# Fitting a minibinder to a TetR/AcrR family regulator

This site on a Lentzea TetR/AcrR family transcriptional regulator mixes oily and charged surface, so a binder must cover nonpolar side chains while accommodating the charges beside them. All structures and binding outcomes here are computational predictions, not experimental measurements.

Target sequence: MDAAEQIIVSKGLSGLTVDDVTGAAGVAKGTFYLYFQSKAHVITALQERVVERLITQQQLLLSRLPEDDWVGRLEAWIVEMINAYMHNAHLHDALFAHAPGDSDVQTGVSAANRHLLMLSTLLSDGADAGAFSIDRPKINAVLLYGAIHGVLDYVVHHDKSIPPDLVIEEACEFGRKLVGAH

Starting binder, 64 residues: SFSPEEKEKIRERIKKEIEKAKKEGNDDLYEILTFLQKLLERFPDYEDEIIDVIAEVLEKIDQN

Backbone model:
């Protein structure tokens, strides 16, 4: 039981019977979960809006490239993800460091799912066009998405000496190898 | 999406709701509002996103 739950139960138990607490806990539990989910909802809502902004920026960048420049579109996608992550790093730290409960009680982020779907669609369409030599675009998108997040998390939290342009260079090379491009 | 005038009204409104939450001893709402105000002050590049979330919280307050 986290500290917020303990505080609410302690305060509500003052002068109340067990039946009042369980009856009020039904209502107070619904109110507590709404209130607690409101706090987690606030953090999640902000994270979703930040990711939606990234998706919009990537859509604009990709729309400016030739439709048949699949490698260029993949690389633009990767570059913008890395730049946005690096720009957002202090915000991400502030969201988690000051979040109630510290425990990341957020449930799924729909914008993150749309973001992964964007990458999966790019890999699949490039493979269908014959530009990418990949058999399993969805699995490869999950792997690439996870690898980029993993290296960014490492750089931000464990080795800030790695410059962003090196991360971009290596991530684009990884992406090219993954899709069988030169 | 909010005009500059609307954003300023939202900035003033969150300050009032912080004071109200403090006076009423609503510790969880106070923590949410002060967290959002600190983010708004610290991350101007995300003003639009933070203001939108503040507006959502204020709307929830108005629905109570």
């Amino acid at each position: 039981m986290d500290a917020a739950e303990q505080i609410i139960v302690s305060k509500g138990l003052s002068g109340l019977t067990v039946d009042d607490v369980t009856g009020a806990a039904g209502v107070a539990k619904g109110t507590f979960y709404l209130y607690f989910q409101s706090k987690a909802h606030v953090i999640t809502a902000l994270q979703e809006r930040v990711v939606e902004r990234l998706i919009t920026q990537q859509q604009l960048l990709l729309s400016r490239l030739p439709e048949d420049d699949w490698v260029g579109r993949l690389e633009a996608w990767i570059v913008e993800m890395i730049n946005a992550y690096m720009h957002n790093a202090h915000l991400h730290d502030a969201l988690f460091a000051h979040a109630p409960g510290d425990s990341d009680v957020q449930t799924g982020v729909s914008a993150a799912n749309r973001h992964l779907l964007m990458l999966s669609t790019l890999l699949s369409d490039g493979a269908d066009a014959g530009a990418f030599s990949i058999d399993r675009p969805k699995i490869n998108a999950v792997l690439l998405y996870g690898a980029i997040h993993g290296v960014l998390d490492y750089v931000v939290h464990h080795d800030k000496s790695i410059p962003p342009d090196l991360v971009i260079e290596e991530a684009c090379e990884f992406g090219r190898k993954l899709v069988g491009a030169h | 999406s909010f005009s500059p005038e609307e954003k300023e009204k939202i900035r003033e409104r969150i300050k009032k709701e912080i004071e109200k939450a403090k006076k009423e001893g609503n510790d969880d709402l106070y923590e949410i509002l002060t967290f959002l105000q600190k983010l708004l002050e610290r991350f101007p590049d995300y003003e639009d996103e933070i203001i939108d979330v503040i507006a959502e919280v204020l709307e929830k307050i108005d629905q109570n």

The binder begins by engaging the site through helices 2 and 3 and the loop between them. Each round mutates the parent sequence, the best design so far. Mutations always refer to the binder.

## 1. D28E+E31P+F35I

D28E+E31P+F35I is expected to weaken binding greatly, with no reliable placement on the target. In the parent's helix 2, D28 rests against target Y35, E31 forms a salt bridge with target K39, and F35 grazes target I43 and L95. Proline removes that charge and may distort the helix.

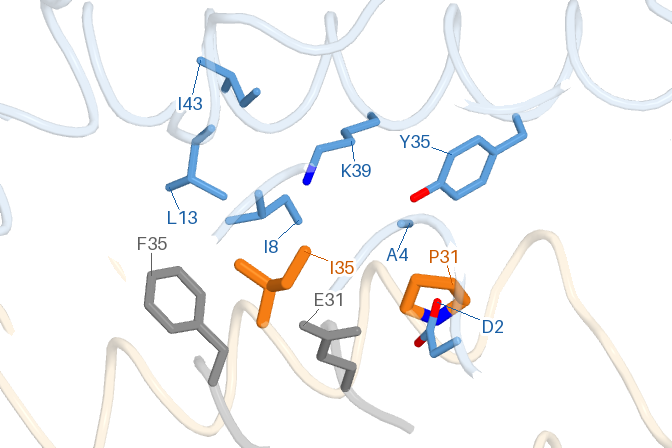
F35I and E31P near target Y35, K39 and I43, with old side chains gray, new ones orange and target residues blue. Dashes in these pictures mark polar contacts in a single prediction; the description keeps to bonds found in a majority of the models.

## 2. F35E+D52E+V53I

Think of F35E+D52E+V53I as a major predicted downgrade, leaving the complex uncertain. Binder D52 originally pairs with target R49, and binder V53 nestles against target V42, A45 and L46. Isoleucine may crowd that patch, while E35 brings charge toward oily surface.

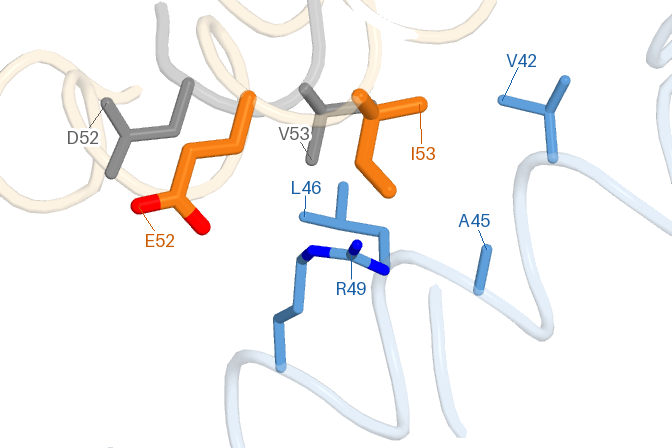
V53I and D52E beside target V42, A45, L46 and R49.

## 3. D28W+E31Y+D45Q

When D28W+E31Y+D45Q is applied, predicted binding weakens sharply and no dependable pose emerges. Bulky rings replace the acids facing target Y35 and K39. The loop also loses D45, which hydrogen-bonds to target H87 and, through its backbone, to target R53.

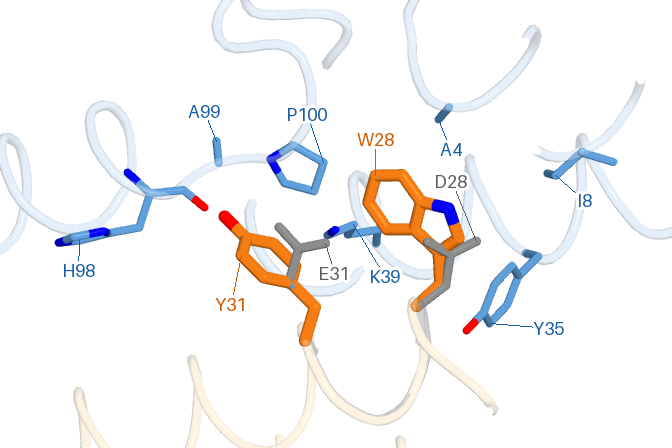
D28W and E31Y laid onto the parent's pose, near target Y35 and K39.

## 4. D28V+I32D+D52Q

D28V+I32D+D52Q is expected to weaken binding greatly. Binder V28 still meets target Y35. Where I32 leaned on target K39, D32 adds hydrogen bonds to that residue's backbone and target S38. Q52 touches target R49 without the salt bridge. The new bonds may not repay the cost of shielding an acid from water.

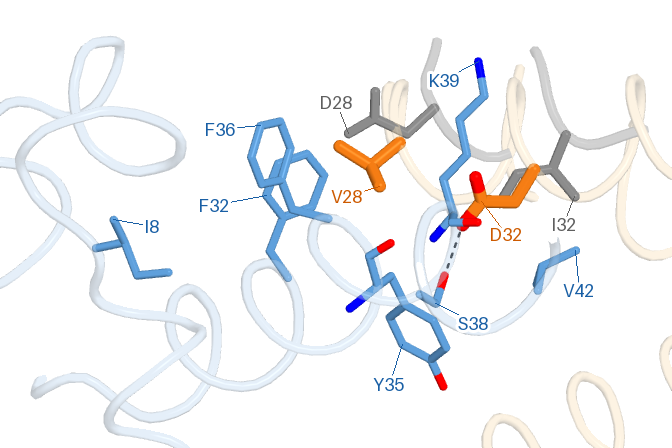
I32D and D28V near target Y35, S38 and K39.

## 5. F35Y+F43Y+D52E

Think of F35Y+F43Y+D52E as roughly neutral for predicted binding, so the parent stays. Binder Y35 remains peripheral, and E52 preserves the bridge to target R49. In the loop, F43 lay against target H90, L91 and A94; Y43 gives up A94 but hydrogen-bonds to L91's backbone. Binder V53 loses target V42. Gains and losses may cancel.

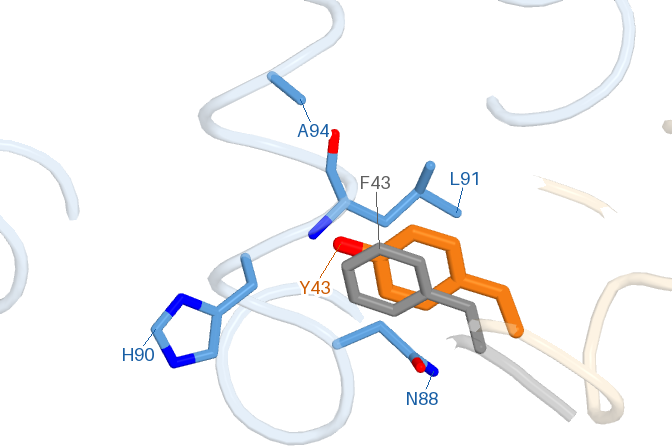
F43Y beside target H90, L91 and A94.

## 6. L36M+K60Q+N64Q

When L36M+K60Q+N64Q is applied, predicted binding strengthens, and all three mutations carry forward. Flexible M36 covers target V42 as leucine did. Binder positions 60 and 64, near the C-terminus, have no persistent target contact before or after, so the contacts leave the gain unexplained.

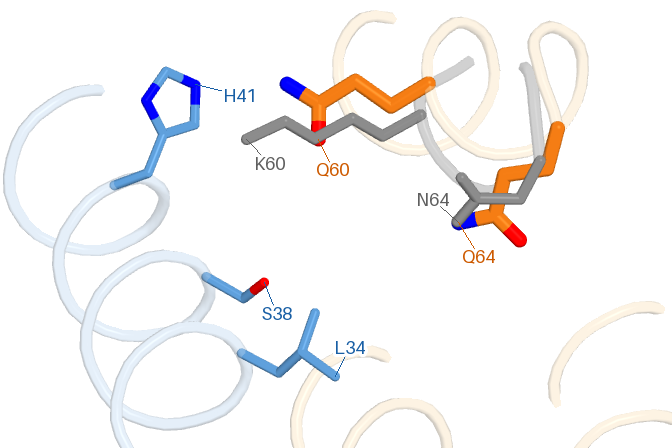
K60Q and N64Q with target L34, S38 and H41.

## 7. I14L+D52G+Q63A

I14L+D52G+Q63A is expected to improve binding and becomes the parent sequence. Binder positions 14 and 63 stay off the interface. G52 only brushes target R49, surrendering the salt bridge, which therefore appears dispensable. The contacts do not reveal which mutation helps.

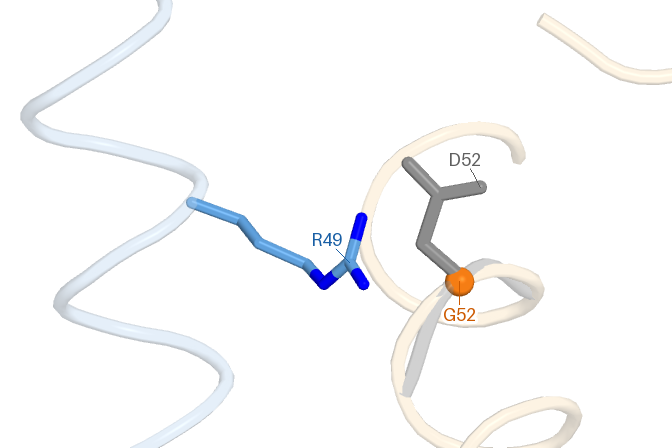
D52G beside target R49, with the old binder laid onto the new pose.

## 8. I32S+L39P+Q64S

Think of I32S+L39P+Q64S as a severe predicted downgrade, without a trustworthy pose. In the current parent, I32 lies against target Q37 and S38, Q64 meets target Y33, and L39 skims target V42, L46 and L95. Serines offer less surface, and proline probably disrupts helix 2.

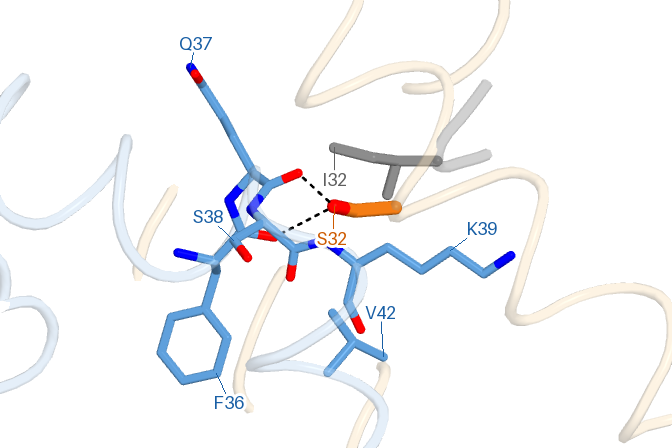
I32S near target Q37, S38 and K39.

## 9. I32L+E49R+Q64Y

When I32L+E49R+Q64Y is applied, predicted binding deteriorates badly and placement becomes uncertain. Binder E49, in helix 3, lies along target R49 and pairs with target R53. Arginine there would face like charges, a plausible cause, although the contacts with target Q37, S38 and Y33 may also suffer from the other mutations.

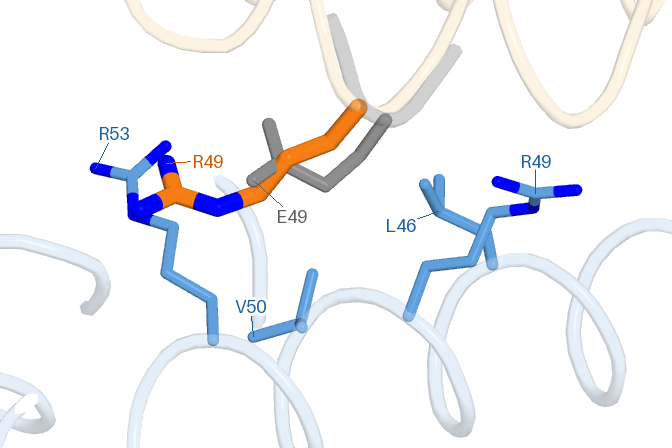
E49R laid onto the parent's pose, near target R49 and R53.

## 10. D28N+R42E+I61M

D28N+R42E+I61M is expected to improve binding, and all three mutations are kept. Binder D28 has by now no lasting contact, whereas N28 hydrogen-bonds to target Q37's backbone, perhaps because an amide can donate hydrogen bonds. Binder position 42 stays clear, and M61 drops a faint contact with target Y33. Binder Y46 gains a bond to target N88's backbone. Credit cannot be divided.

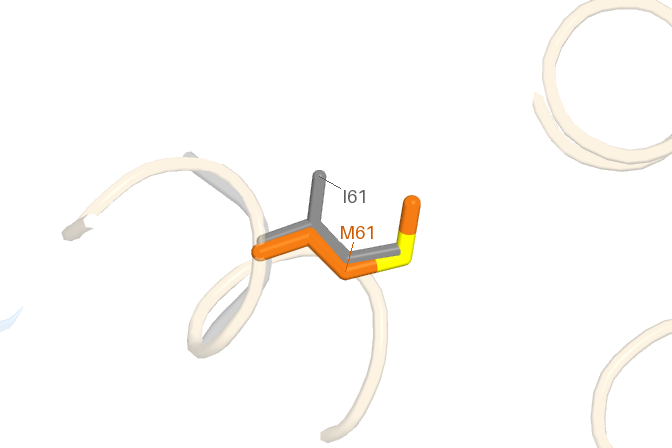
I61M with the old binder laid onto the new pose and no target residue close enough to draw.

## 11. E6V+E49L+E59H

Think of E6V+E49L+E59H as a large predicted downgrade. Binder position 6 stays away from the target, and H59 merely grazes target V21. L49 retains glutamate's contact with target R49, V50 and R53 but cannot form its salt bridge. Binder D45 loses its backbone bond to target R53, and both D45 and Y46 lose packing against target H87. The acid may help seat this loop.

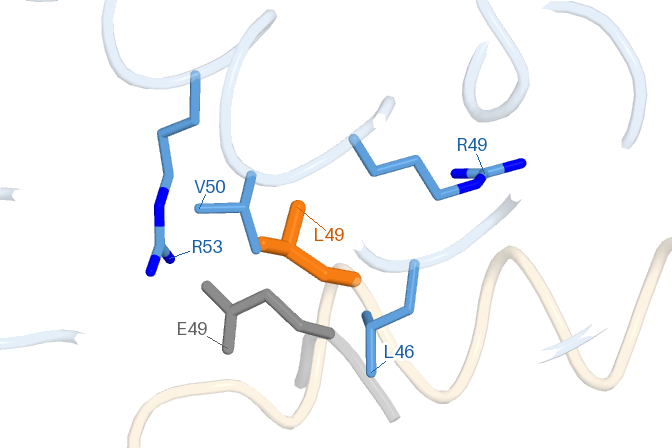
E49L among target L46, R49, V50 and R53.

## 12. E6A+I32P+E49D

When E6A+I32P+E49D is applied, predicted binding weakens and the binder shifts. Binder A6 is off the interface. D49 keeps the bridge to target R53 but loses target V50, suggesting that length matters alongside charge. P32 holds only target S38 and may bend helix 2. Binder N28's bond to target Q37 and D45's backbone bond disappear.

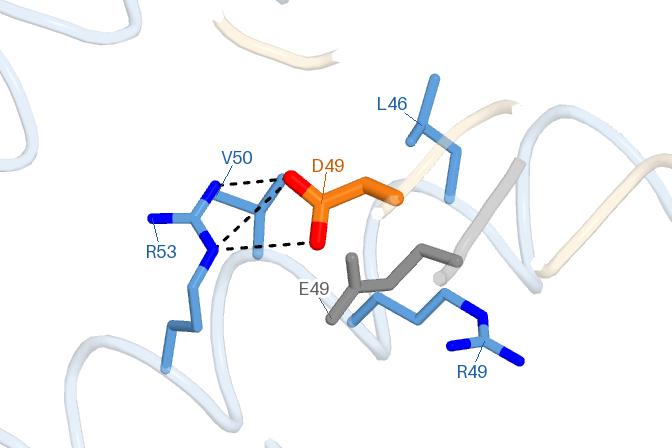
E49D near target R49, V50 and R53.

## 13. E31Q+E49Y+Q60K

E31Q+E49Y+Q60K is expected to weaken binding greatly, with no credible pose. It removes the acids paired with target K39 and R53. It also charges position 60, where the parent's glutamine now rests against target F32, Y33 and F36. Any of these could contribute.

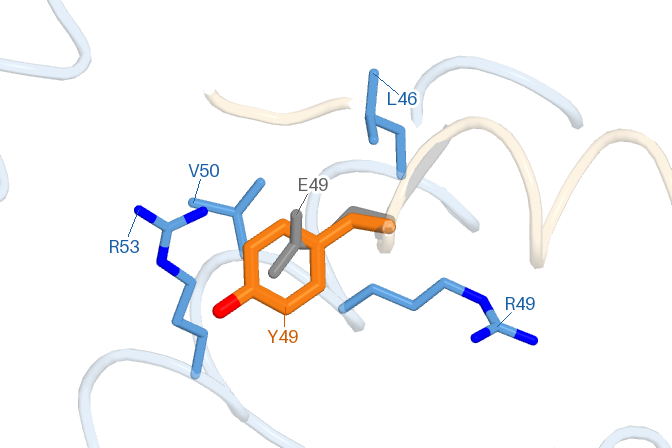
E49Y laid onto the parent's pose, near target R49, V50 and R53.

## 14. F43Y+G52D+Q60K

Think of F43Y+G52D+Q60K as a predicted downgrade, with a shifted pose. Binder Y43 retains only target L91, D52 touches target R49 without bridging, and K60 leaves the aromatic patch. New contacts with target Y35 and H92 accompany losses at target Q37 and L95. Since F43Y was tolerated in round 5, the two reversions may matter more, though the background differs.

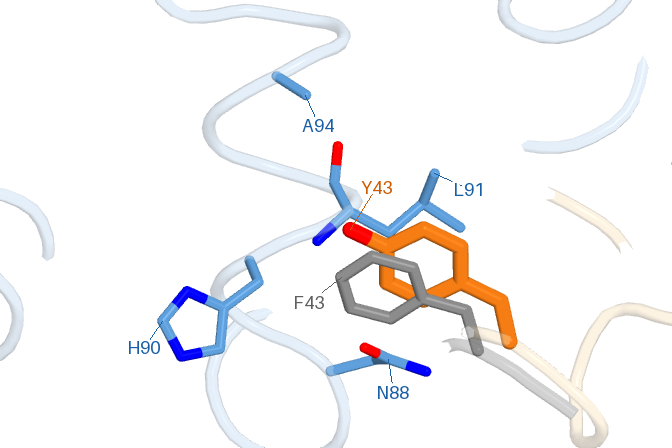
F43Y near target H90, L91 and A94.

## 15. F35Q+D45E+Y46Q

When F35Q+D45E+Y46Q is applied, predicted binding falls steeply and the pose is unresolved. The parent's F35 now covers target K39, V42 and I43. Its Y46 sits among target V50, R53, H87, N88 and L91, hydrogen-bonding to N88. Glutamines probably cannot replace those rings, and longer E45 may misalign the bond to target H87.

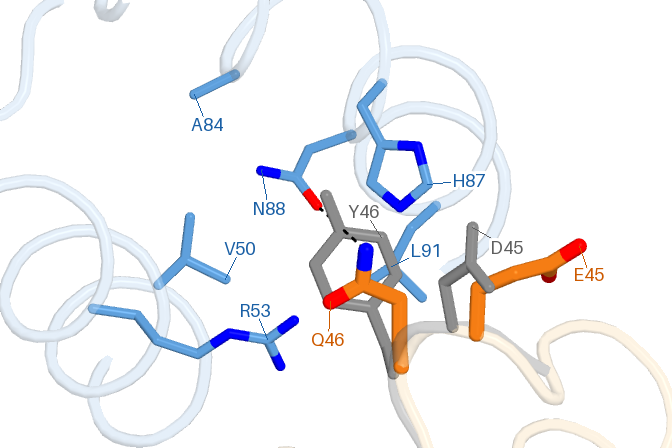
Y46Q and D45E near target R53, H87, N88 and L91.

## 16. S1Y+E49W+A63V

S1Y+E49W+A63V is expected to weaken binding greatly, and the binder cannot be placed reliably. The parent's S1 and A63 make no sustained contact, so suspicion falls on W49, a bulky, uncharged replacement for the partner of target R53.

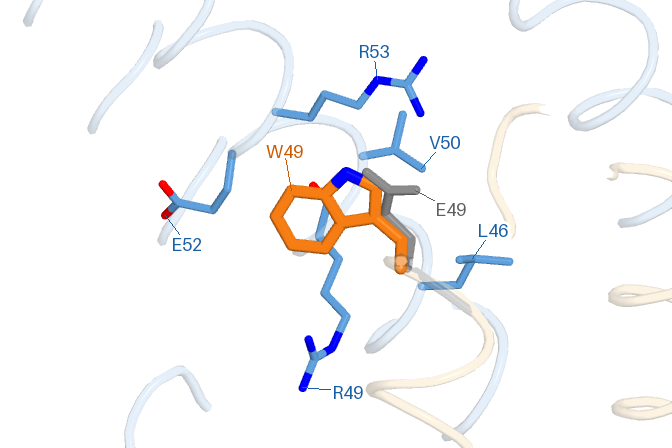
E49W laid onto the parent's pose, near target R49, V50 and R53.

## 17. S1R+D45T+E56W

Think of S1R+D45T+E56W as a substantial predicted downgrade. Binder position 1 remains free. T45 preserves the backbone bond to target R53 but loses target H87, as does binder Y46. Binder E56 touched target F36 and bridged to target R49; W56 instead meets target H41. The binder shifts from target Q37 toward Y35, plausibly because these polar anchors are gone.

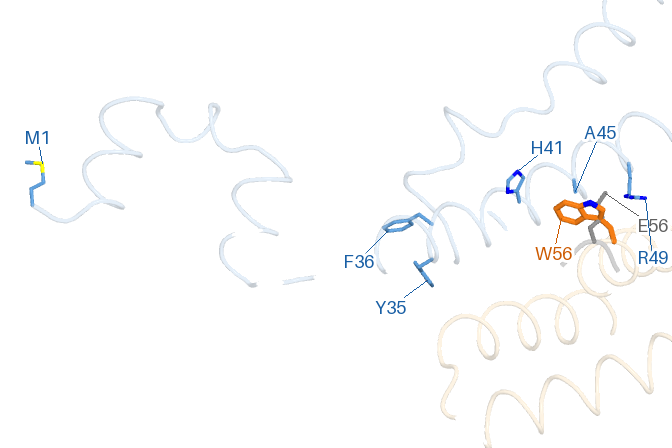
E56W near target F36, H41 and R49.

## What this target wants

The best design comes from round 10 and includes the mutations from rounds 6 and 7. Its predicted binding is far better than the start's, with a confidently modelled interface.

Final binder: SFSPEEKEKIRERLKKEIEKAKKEGNDNLYEILTFMQKLLEEFPDYEDEIIGVIAEVLEQMDAQ

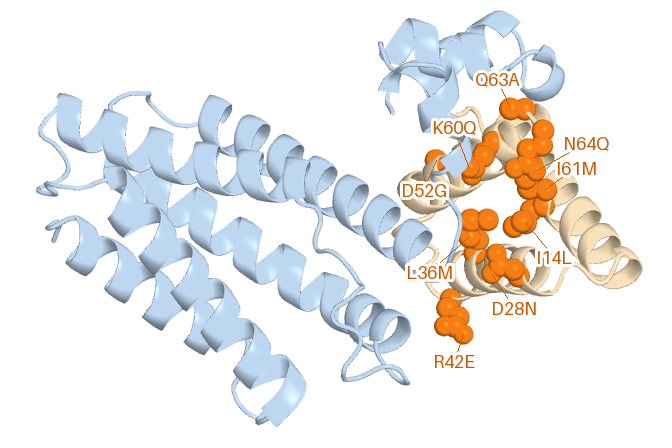
The final complex, with the target pale blue, the binder pale orange and side chains that differ from the start as orange spheres.

The predictions favor a binder loop with aromatics at 43 and 46 against the target surface around L91, and aspartate at 45 for target H87. They favor binder glutamates at 31, 49 and 56, paired with target K39, R53 and R49 respectively. Every replacement of E49 fares worse, though always alongside other mutations.

Nonpolar binder residues I32, F35, M36, L39, I50, V53 and V57 cover the target from F36 to L46, along with L95. At the edges, neutral amides appear suitable: binder N28 for target Q37's backbone and Q60 for target F32, Y33 and F36. Binder position 52 needs no acid.

The predictions argue against prolines in helix 2, polar replacements for binder I32 and F35, and trading the paired acids for bulky or positive side chains.